# Side-chain preferences of a minibinder directed at Lsr2

The target is the nucleoid-associated protein Lsr2 from Actinomycetes.

Target sequence: MAQKVKVLLLDDIDGGEADETVGFGLDGALYEIDLSDKHATELRDILEPFVRHARRARPKNAQGVRPARTQSNRDRSAEIREWARSRGLQVNDRGRIPATVIEQYENAH

Starting minibinder sequence: QSNKDDKDDLKIWLRAARAMLRLLILLIERREKRIKKKEAKKIIKDMIKDLEKLAKRAKKSKVKKTIKRLAKIFKKAAKRIEKESQ

The predicted pose of the binder on its target:
């Protein structure tokens, strides 16, 4: 005998039916909100250009950026950044070079 | 000229997206009763006015339409809060 369980989520915007719970973050705080498919799609669509123009966030927020003391590490990092900029990739002036950028650099060699 | 219009519309879009995030946070705070009904309504109404100004300034039809849809969403949120008890 099959058992059917129905869970009713209420959309936090208008009190209608919600279809999913969406997580988001702002200024280091994490939030969850219940949204209809329509509202969830609107949220994701409005946020898309932010994602395209933002740099990827580091997983560890308190991680300090420490420059390598060795001269060769500094030189290599500068070359990778300049290469990445010439190809239109987004990189910071200092700190860690994203692994995806390093992989692309290595593949081009 | 069109390059400047693209940058202006992107800036408008980003401001609208920020307003959407602030609305969601406000709705969470309202549900948890950390903000009073009257104050939440005022904040949402101010955000609606800002969105309507952004929609007027947007150059591209897609950006303008998207911001108008957001304003409708904010109006629904204000309407829901109006129906709540304190």
């Amino acid at each position: 005998m099959a058992q059917k369980v129905k869970v009713l989520l209420l959309d936090d915007i208008d009190g209608g039916e919600a279809d999913e719970t969406v997580g988001f973050g702002l200024d280091g705080a994490l939030y969850e909100i219940d949204l209809s498919d329509k509202h969830a799609t609107e949220l994701r669509d409005i946020l898309e250009p932010f994602v395209r123009h933002a740099r990827r966030a580091r997983p560890k927020n308190a991680q300090g950026v420490r420059p390598a003391r060795t001269q060769s590490n500094r030189d290599r990092s500068a070359e990778i950044r300049e290469w990445a900029r010439s190809r239109g990739l987004q990189v910071n002036d200092r700190g860690r070079i994203p692994a995806t950028v390093i992989e692309q650099y290595e593949n081009a060699h | 000229q069109s390059n400047k219009d693209d940058k202006d519309d992107l800036k408008i879009w980003l401001r609208a997206a920020r307003a959407m995030l602030r609305l969601l946070i406000l709705l969470i705070e309202r549900r948890e009763k950390r903000i009073k009904k009257k104050e939440a309504k005022k904040i949402i109404k101010d955000m609606i006015k800002d969105l309507e100004k952004l929609a007027k300034r947007a150059k591209k039809s897609k950006v303008k339409k998207t911001i108008k849809r957001l304003a409708k969403i904010f109006k629904k949120a204000a309407k829901r809060i109006e129906k709540e008890s304190q």

All structures and effects on binding described here come from computational prediction, and none has been measured in the laboratory.

## The first helix and the Asp12 loop

The first design introduces Ala17Phe into the binder's first helix and ranks far lower than its parent, the starting sequence. Ala17 rests against target Phe50, whereas the mutant cannot be placed on the target with any confidence. A space suited to a methyl group probably cannot hold an aromatic ring, and the parent sequence is retained.

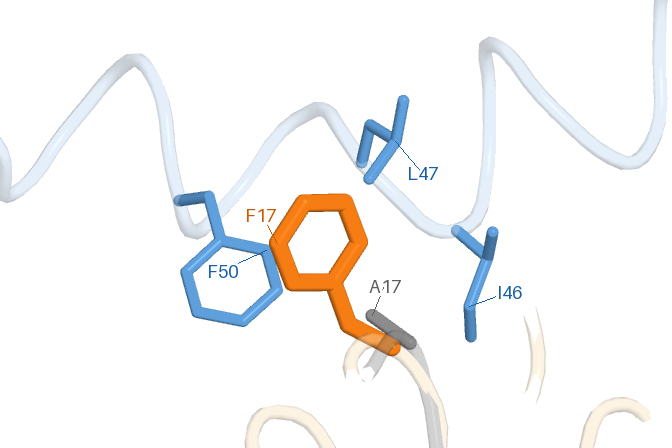
Ala17Phe overlaid on the parent's pose near target Ile46, Leu47 and Phe50, with the old side chain gray, the new one orange and target residues blue. Here and below, any dashes link polar atoms that lie close in one sampled model; only those that persist from model to model count as bonds in the text.

Arg80Asn, in the third helix, leaves the ranking essentially unchanged. The arginine hydrogen-bonds to the backbone of target Asp12 and lies against Asp12 and Asp14, while the shorter asparagine retains only the Asp14 contact. The hydrogen bond thus appears to contribute little, perhaps because water can substitute for it. The mutation is not carried forward.

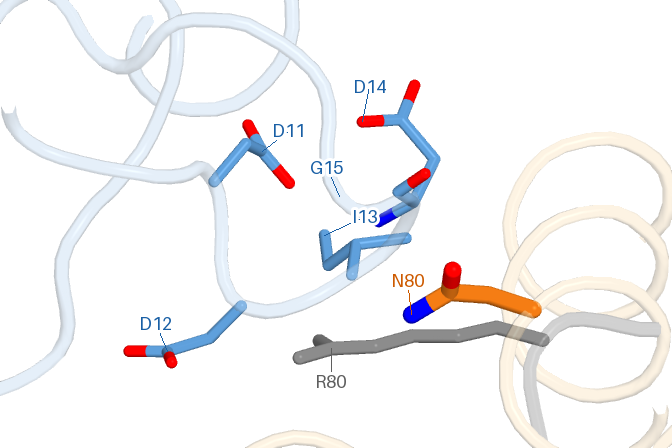
Arg80Asn beside the target loop from Asp11 to Gly15.

With Leu14Ala, in the first helix, the modelled interface improves. Both leucine and alanine touch target Phe50, so the contacts alone do not explain the gain. The smaller, helix-favoring residue may let the binder settle more comfortably against the ring. This design becomes the parent sequence.

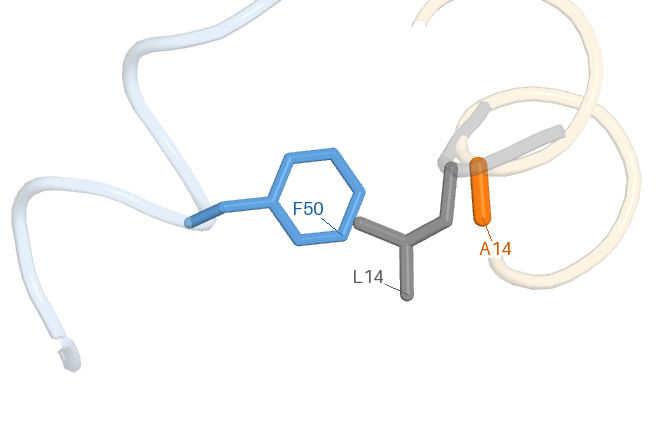
Leu14Ala next to target Phe50.

The same substitution further along the helix, Leu21Ala, is predicted to be very harmful. Leu21 reaches between Phe24, on a target strand, and Leu47, on a target helix, but alanine makes no lasting contact with the target. Shortening this side chain presumably leaves a gap in the hydrophobic interior of the interface, so the leucine stays.

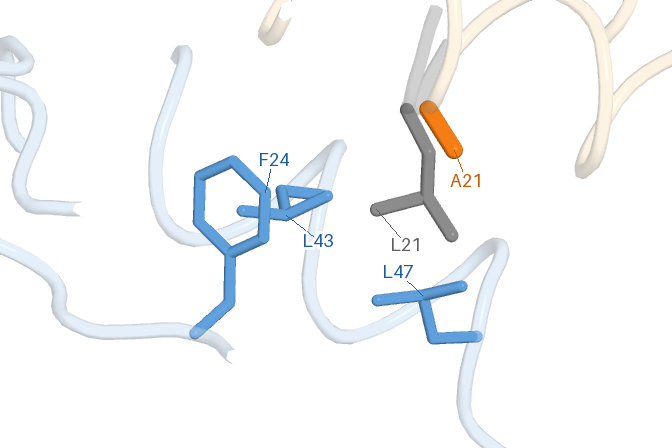
Leu21Ala with target Phe24, Leu43 and Leu47.

## Around target Ile46 and Phe50

Trp13Met comes out ahead in the prediction. In the parent, this first-helix tryptophan covers target Ile46, Pro49 and Phe50 and donates a hydrogen bond to the Ile46 backbone. Methionine keeps only the packing against Ile46. Elsewhere, binder Leu10 now meets Phe50, and binder Met20 loses touch with Ile46. A flexible side chain may allow the helix to seat itself better than the rigid indole does, even at the cost of a hydrogen bond. The mutation joins Leu14Ala in the parent sequence.

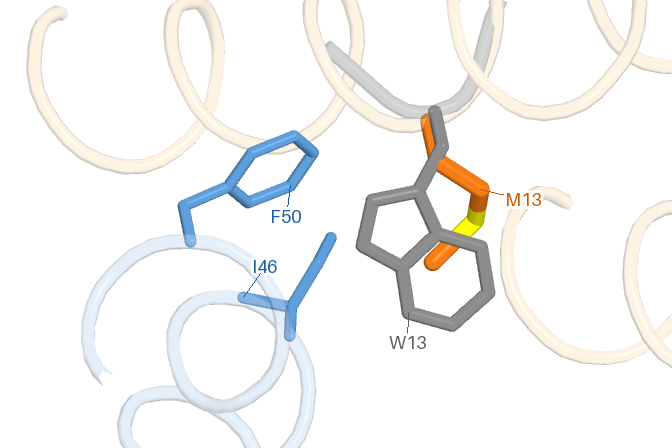
Trp13Met near target Ile46 and Phe50, with the earlier binder superimposed on the new pose.

One helical turn earlier, Leu10Tyr is expected to enhance affinity. Tyrosine lies against target Phe50 as leucine does, and binder Met13 now reaches that ring too. An aromatic partner plausibly suits Phe50, and this position at the end of the contact surface seems to have room for one. The design is adopted as the parent sequence.

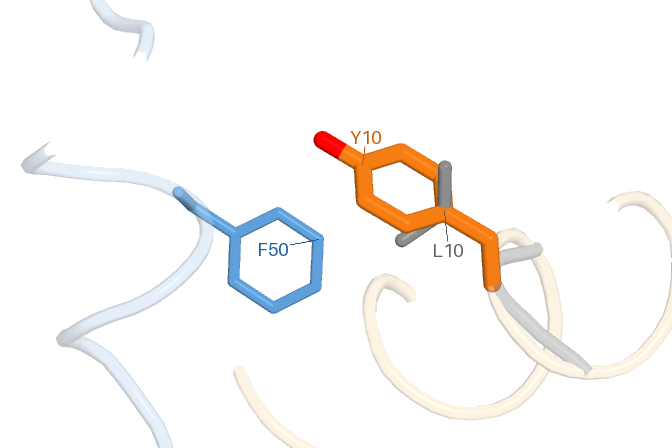
Leu10Tyr at target Phe50, with the earlier binder superimposed on the new pose.

## Charged positions around the interface

Applied to this new parent, Arg80Asn is predicted to be harmless. Here the arginine touches target Asp14 and Gly15 and hydrogen-bonds to the Asp12 backbone, and asparagine again keeps only Asp14. Changes to the first helix have apparently made this loop contact no more important. With no gain, the parent keeps Arg80.

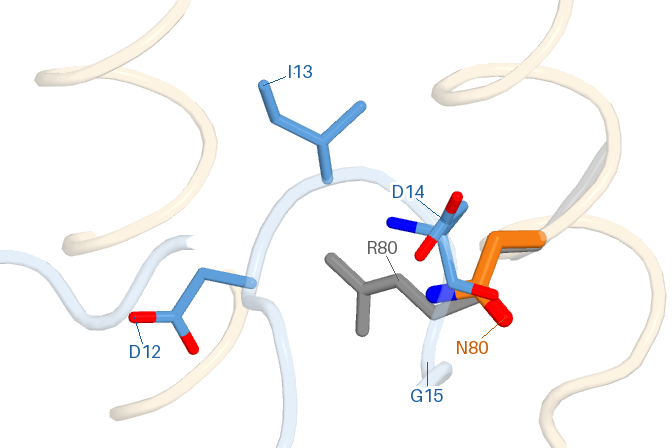
Arg80Asn with target Asp12, Ile13, Asp14 and Gly15.

The design carrying Lys76Ala ranks level with the parent sequence. Lys76, in the third helix, lies against target Asp14 but also brings its positive charge close to target Lys38. Alanine merely grazes target Ile13 and Asp14, while binder Arg80 gains a hydrogen bond to the Ile13 backbone. Relief of repulsion may offset the lost packing, or both may be minor. The mutation is not kept.

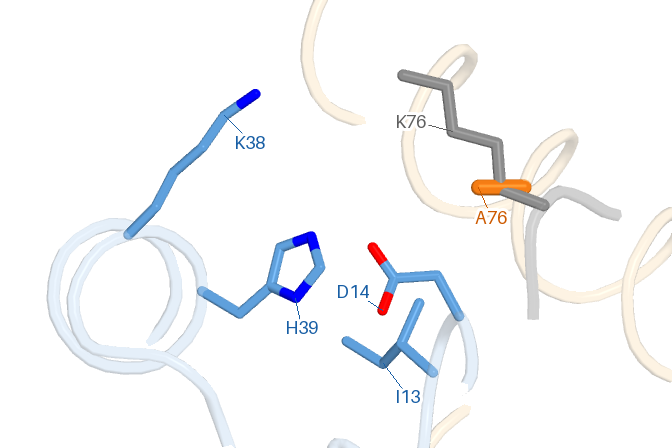
Lys76Ala among target Ile13, Asp14, Lys38 and His39.

Glu29Asp makes no appreciable difference to the modelled interface. Neither residue at this first-helix position holds a steady contact with the target, and the substitution preserves the negative charge, so little change would be expected. The parent sequence is unaltered.

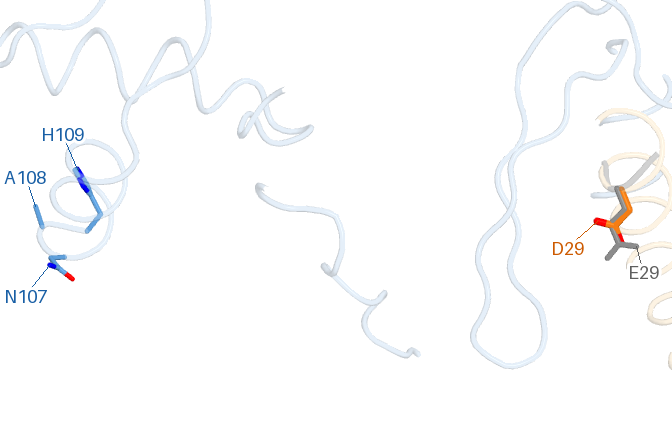
Glu29Asp with target Asn107, Ala108 and His109.

## The target's strands and adjoining helix

Ile28Asn is expected to reduce affinity. Ile28, late in the first helix, sits on the target's strand residues Phe24, Tyr31 and Ile33. Asparagine gives up this packing and only brushes Glu32. Binder Arg31 also loses its packing against target Asp12 and forms a salt bridge with Asp34. A polar amide is probably a poor cover for this nonpolar surface, and the new salt bridge does not rescue the design, which is set aside.

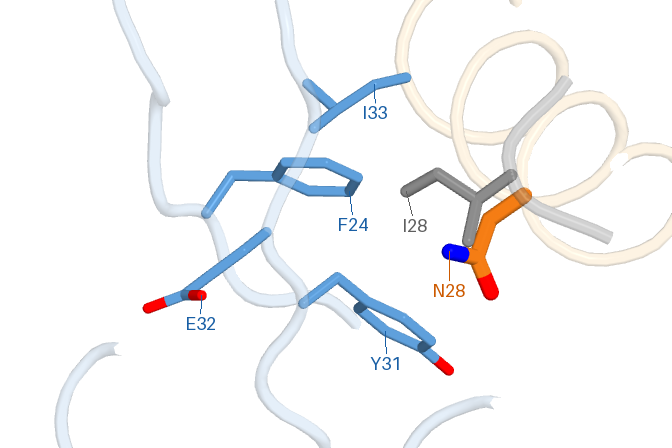
Ile28Asn over target Phe24, Tyr31, Glu32 and Ile33.

Leu21Met comes out behind the parent in the prediction. Methionine touches the same target residues as leucine, namely Phe24, Leu26 and Leu47, so lost contacts cannot account for the result. Taken with the alanine mutant, it suggests that the site needs both the volume and the branched shape of leucine, whose side chain also has less freedom to lose on burial. Leu21 is retained.

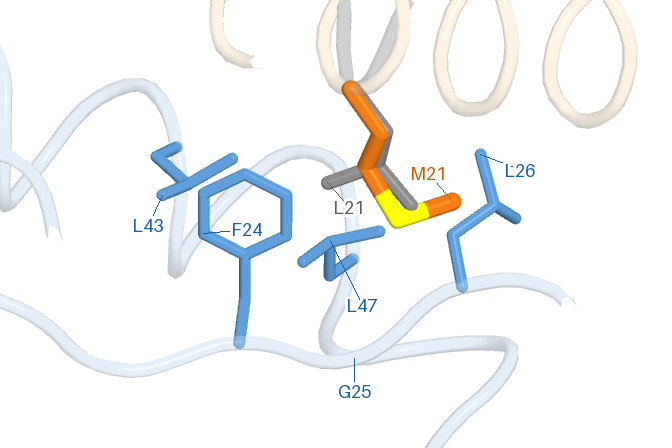
Leu21Met with target Phe24, Gly25, Leu26, Leu43 and Leu47.

With Leu24Val, the modelled interface deteriorates sharply. Binder Leu24, in the first helix, links the target's loop (Ile13), strands (Phe24 and Ile33) and helix (Leu43), whereas valine reaches only the strands. The effects spread along the binder: Met13 loses target Phe50 and Leu21 loses Leu26, although Met20 gains Ile46 and Arg31 gains a hydrogen bond to the Glu32 backbone. Valine is probably too short to fill this junction, and it is also less favorable in a helix. The parent sequence stands.

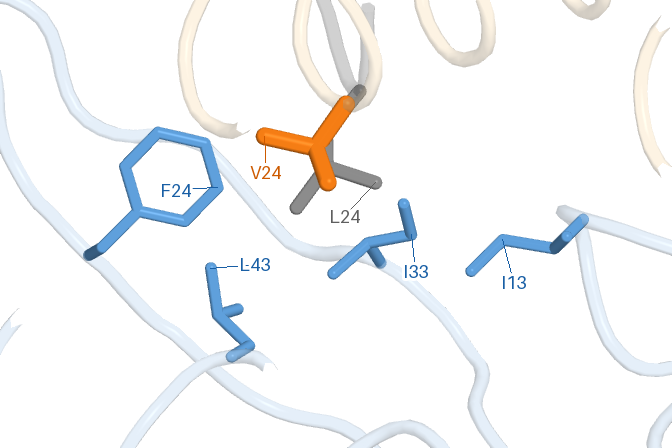
Leu24Val among target Ile13, Phe24, Ile33 and Leu43.

The design with Met20Phe ranks higher than its parent. At this first-helix position methionine touches only target Leu43, while phenylalanine extends across Glu42, Leu43 and Ile46. Binder Leu70 gives up its contact with Ile46. The ring seems to fill space along the target helix that methionine leaves unused, and the mutation enters the parent sequence alongside the changes at positions 10, 13 and 14.

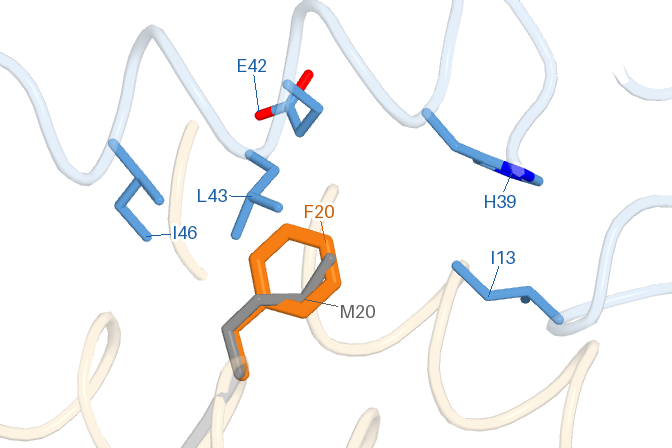
Met20Phe with target Ile13, His39, Glu42, Leu43 and Ile46.

## The binder's C-terminal region

In the Phe20 background, Arg80Asn has no clear effect on the ranking. The backbone hydrogen bond to target Asp12 disappears, as does the packing against Asp12 and Gly15. Asparagine still touches Asp14, but binder Lys76 no longer does. This tolerance across different parents suggests that the arginine's extra reach is dispensable, though nothing is gained by removing it and it stays.

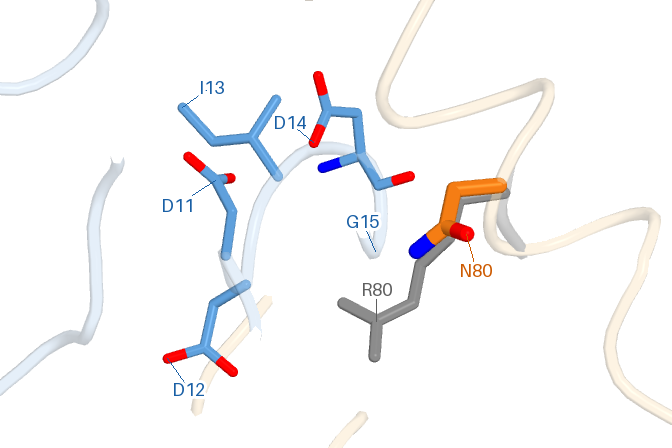
Arg80Asn alongside target residues Asp11 to Gly15.

Lys76Ala is predicted to be harmless in this parent as well. As before, it removes both the packing on target Asp14 and the like charge near Lys38, leaving only glancing contacts with Ile13 and Asp14. Binder Thr66 now touches target Ile46. The lysine appears to have little net influence, and the mutation is not adopted.

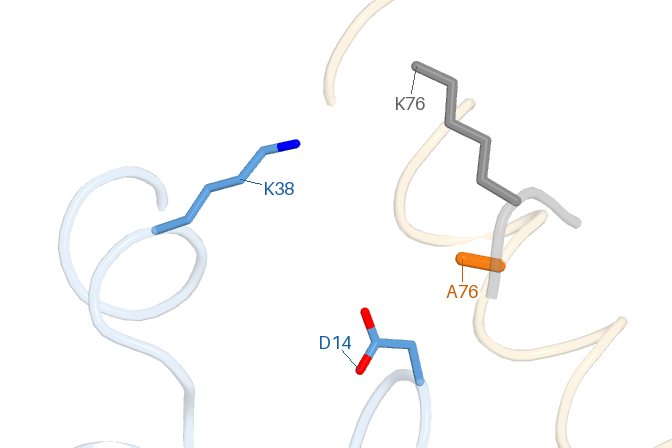
Lys76Ala with target Asp14 and Lys38.

Lys79Arg leaves the design ranked about where its parent is. Neither side chain at this third-helix position engages the target consistently, so exchanging one positive group for another probably leaves the binding surface intact. The parent keeps its lysine.

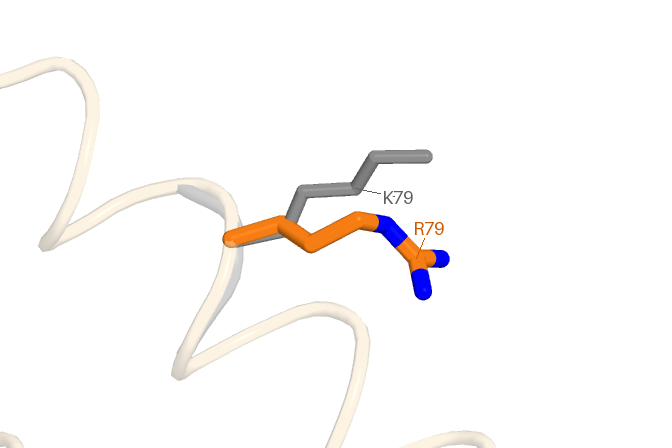
Lys79Arg, with no target residue near enough to be drawn.

For Lys83Arg, a turn further along, the prediction is likewise neutral. Lysine has no stable partner on the target, and arginine only just reaches Asp14. Although the charges are complementary, so marginal an encounter seems to add little, and the parent sequence remains the same.

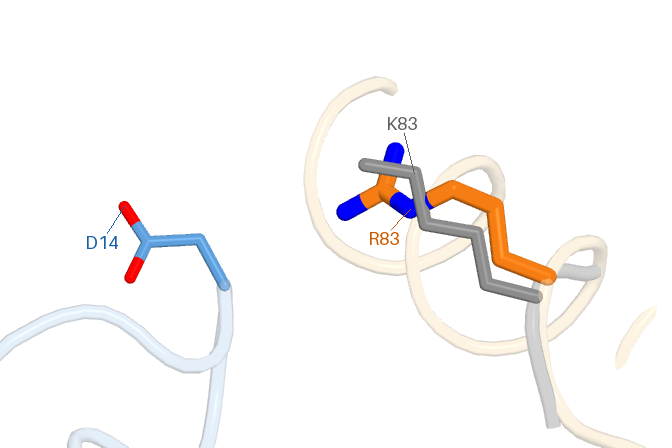
Lys83Arg near target Asp14.

Ser85Pro is expected neither to enhance nor to reduce affinity. The position lies in the binder's terminal loop, where proline is unlikely to disturb a helix, and neither residue maintains contact with the target. Binder Arg80 acquires a hydrogen bond to the backbone of target Ile13, without evident benefit. This mutation is also left out.

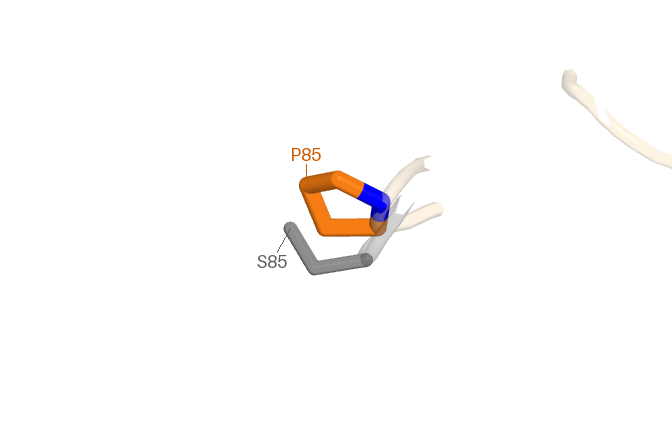
Ser85Pro, with no target residue close enough to be shown.

## The surface around target Leu43

Phe20Trp ranks lower than the parent sequence. Tryptophan keeps target Leu43 and Ile46 but exchanges Glu42 for Ile13. Around it, binder Thr66 and Leu70 come into contact with Ile46, while Ala17 loses Ile46 and Met13 loses Phe50. The larger ring may push the first helix away from its preferred seat. Since phenylalanine outranks both methionine and tryptophan, the site appears to have an optimal size, and Phe20 is retained.

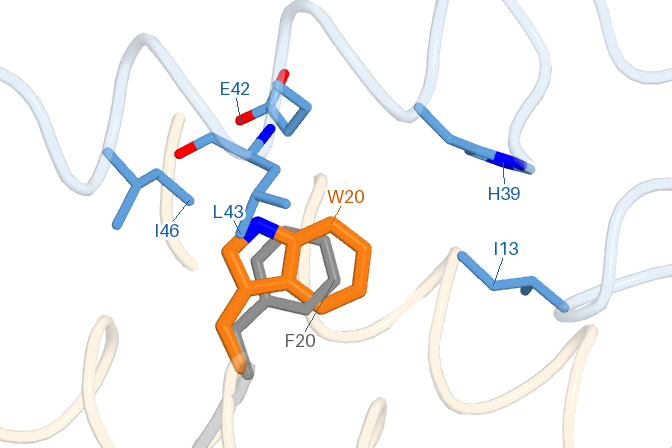
Phe20Trp with target Ile13, His39, Glu42, Leu43 and Ile46.

## What the predictions favor against Lsr2

The best design overall combines Leu10Tyr, Trp13Met, Leu14Ala and Met20Phe. It ranks far higher than the starting design, and its interface is predicted with confidence.

Final minibinder sequence: QSNKDDKDDYKIMARAARAFLRLLILLIERREKRIKKKEAKKIIKDMIKDLEKLAKRAKKSKVKKTIKRLAKIFKKAAKRIEKESQ

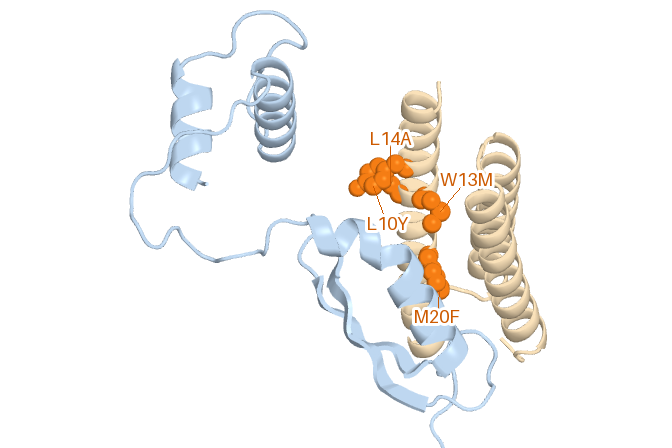
The final complex, with the target pale blue, the binder pale orange and the side chains that differ from the start shown as orange spheres.

The predictions favor a hydrophobic face on the binder's first helix, with each side chain sized to its site. Leucine is preferred at position 21, against target Phe24, Leu26 and Leu47, and at position 24, where the target's loop, strands and helix meet. Isoleucine at 28 covers the strands, and phenylalanine at 20 lies along target Leu43 and Ile46. Around target Phe50, the preferred arrangement is an aromatic tyrosine at 10, a flexible methionine at 13 and small alanines at 14 and 17.

Binder Ile25, Leu27 and Ile73 add nonpolar packing, and Arg31 and Arg69 form salt bridges with target Asp12 and Glu42, respectively, but their importance is untested. Positions 29, 76, 79, 80, 83 and 85 tolerate the substitutions tried without any predicted benefit.

The changes to avoid, according to the predictions, are a bulky ring at 17, tryptophan at 13 or 20, a shorter side chain at 21 or 24, methionine at 21, and a polar residue such as asparagine at 28. On this surface of Lsr2, they favor close nonpolar fit over additional hydrogen bonds at the margins.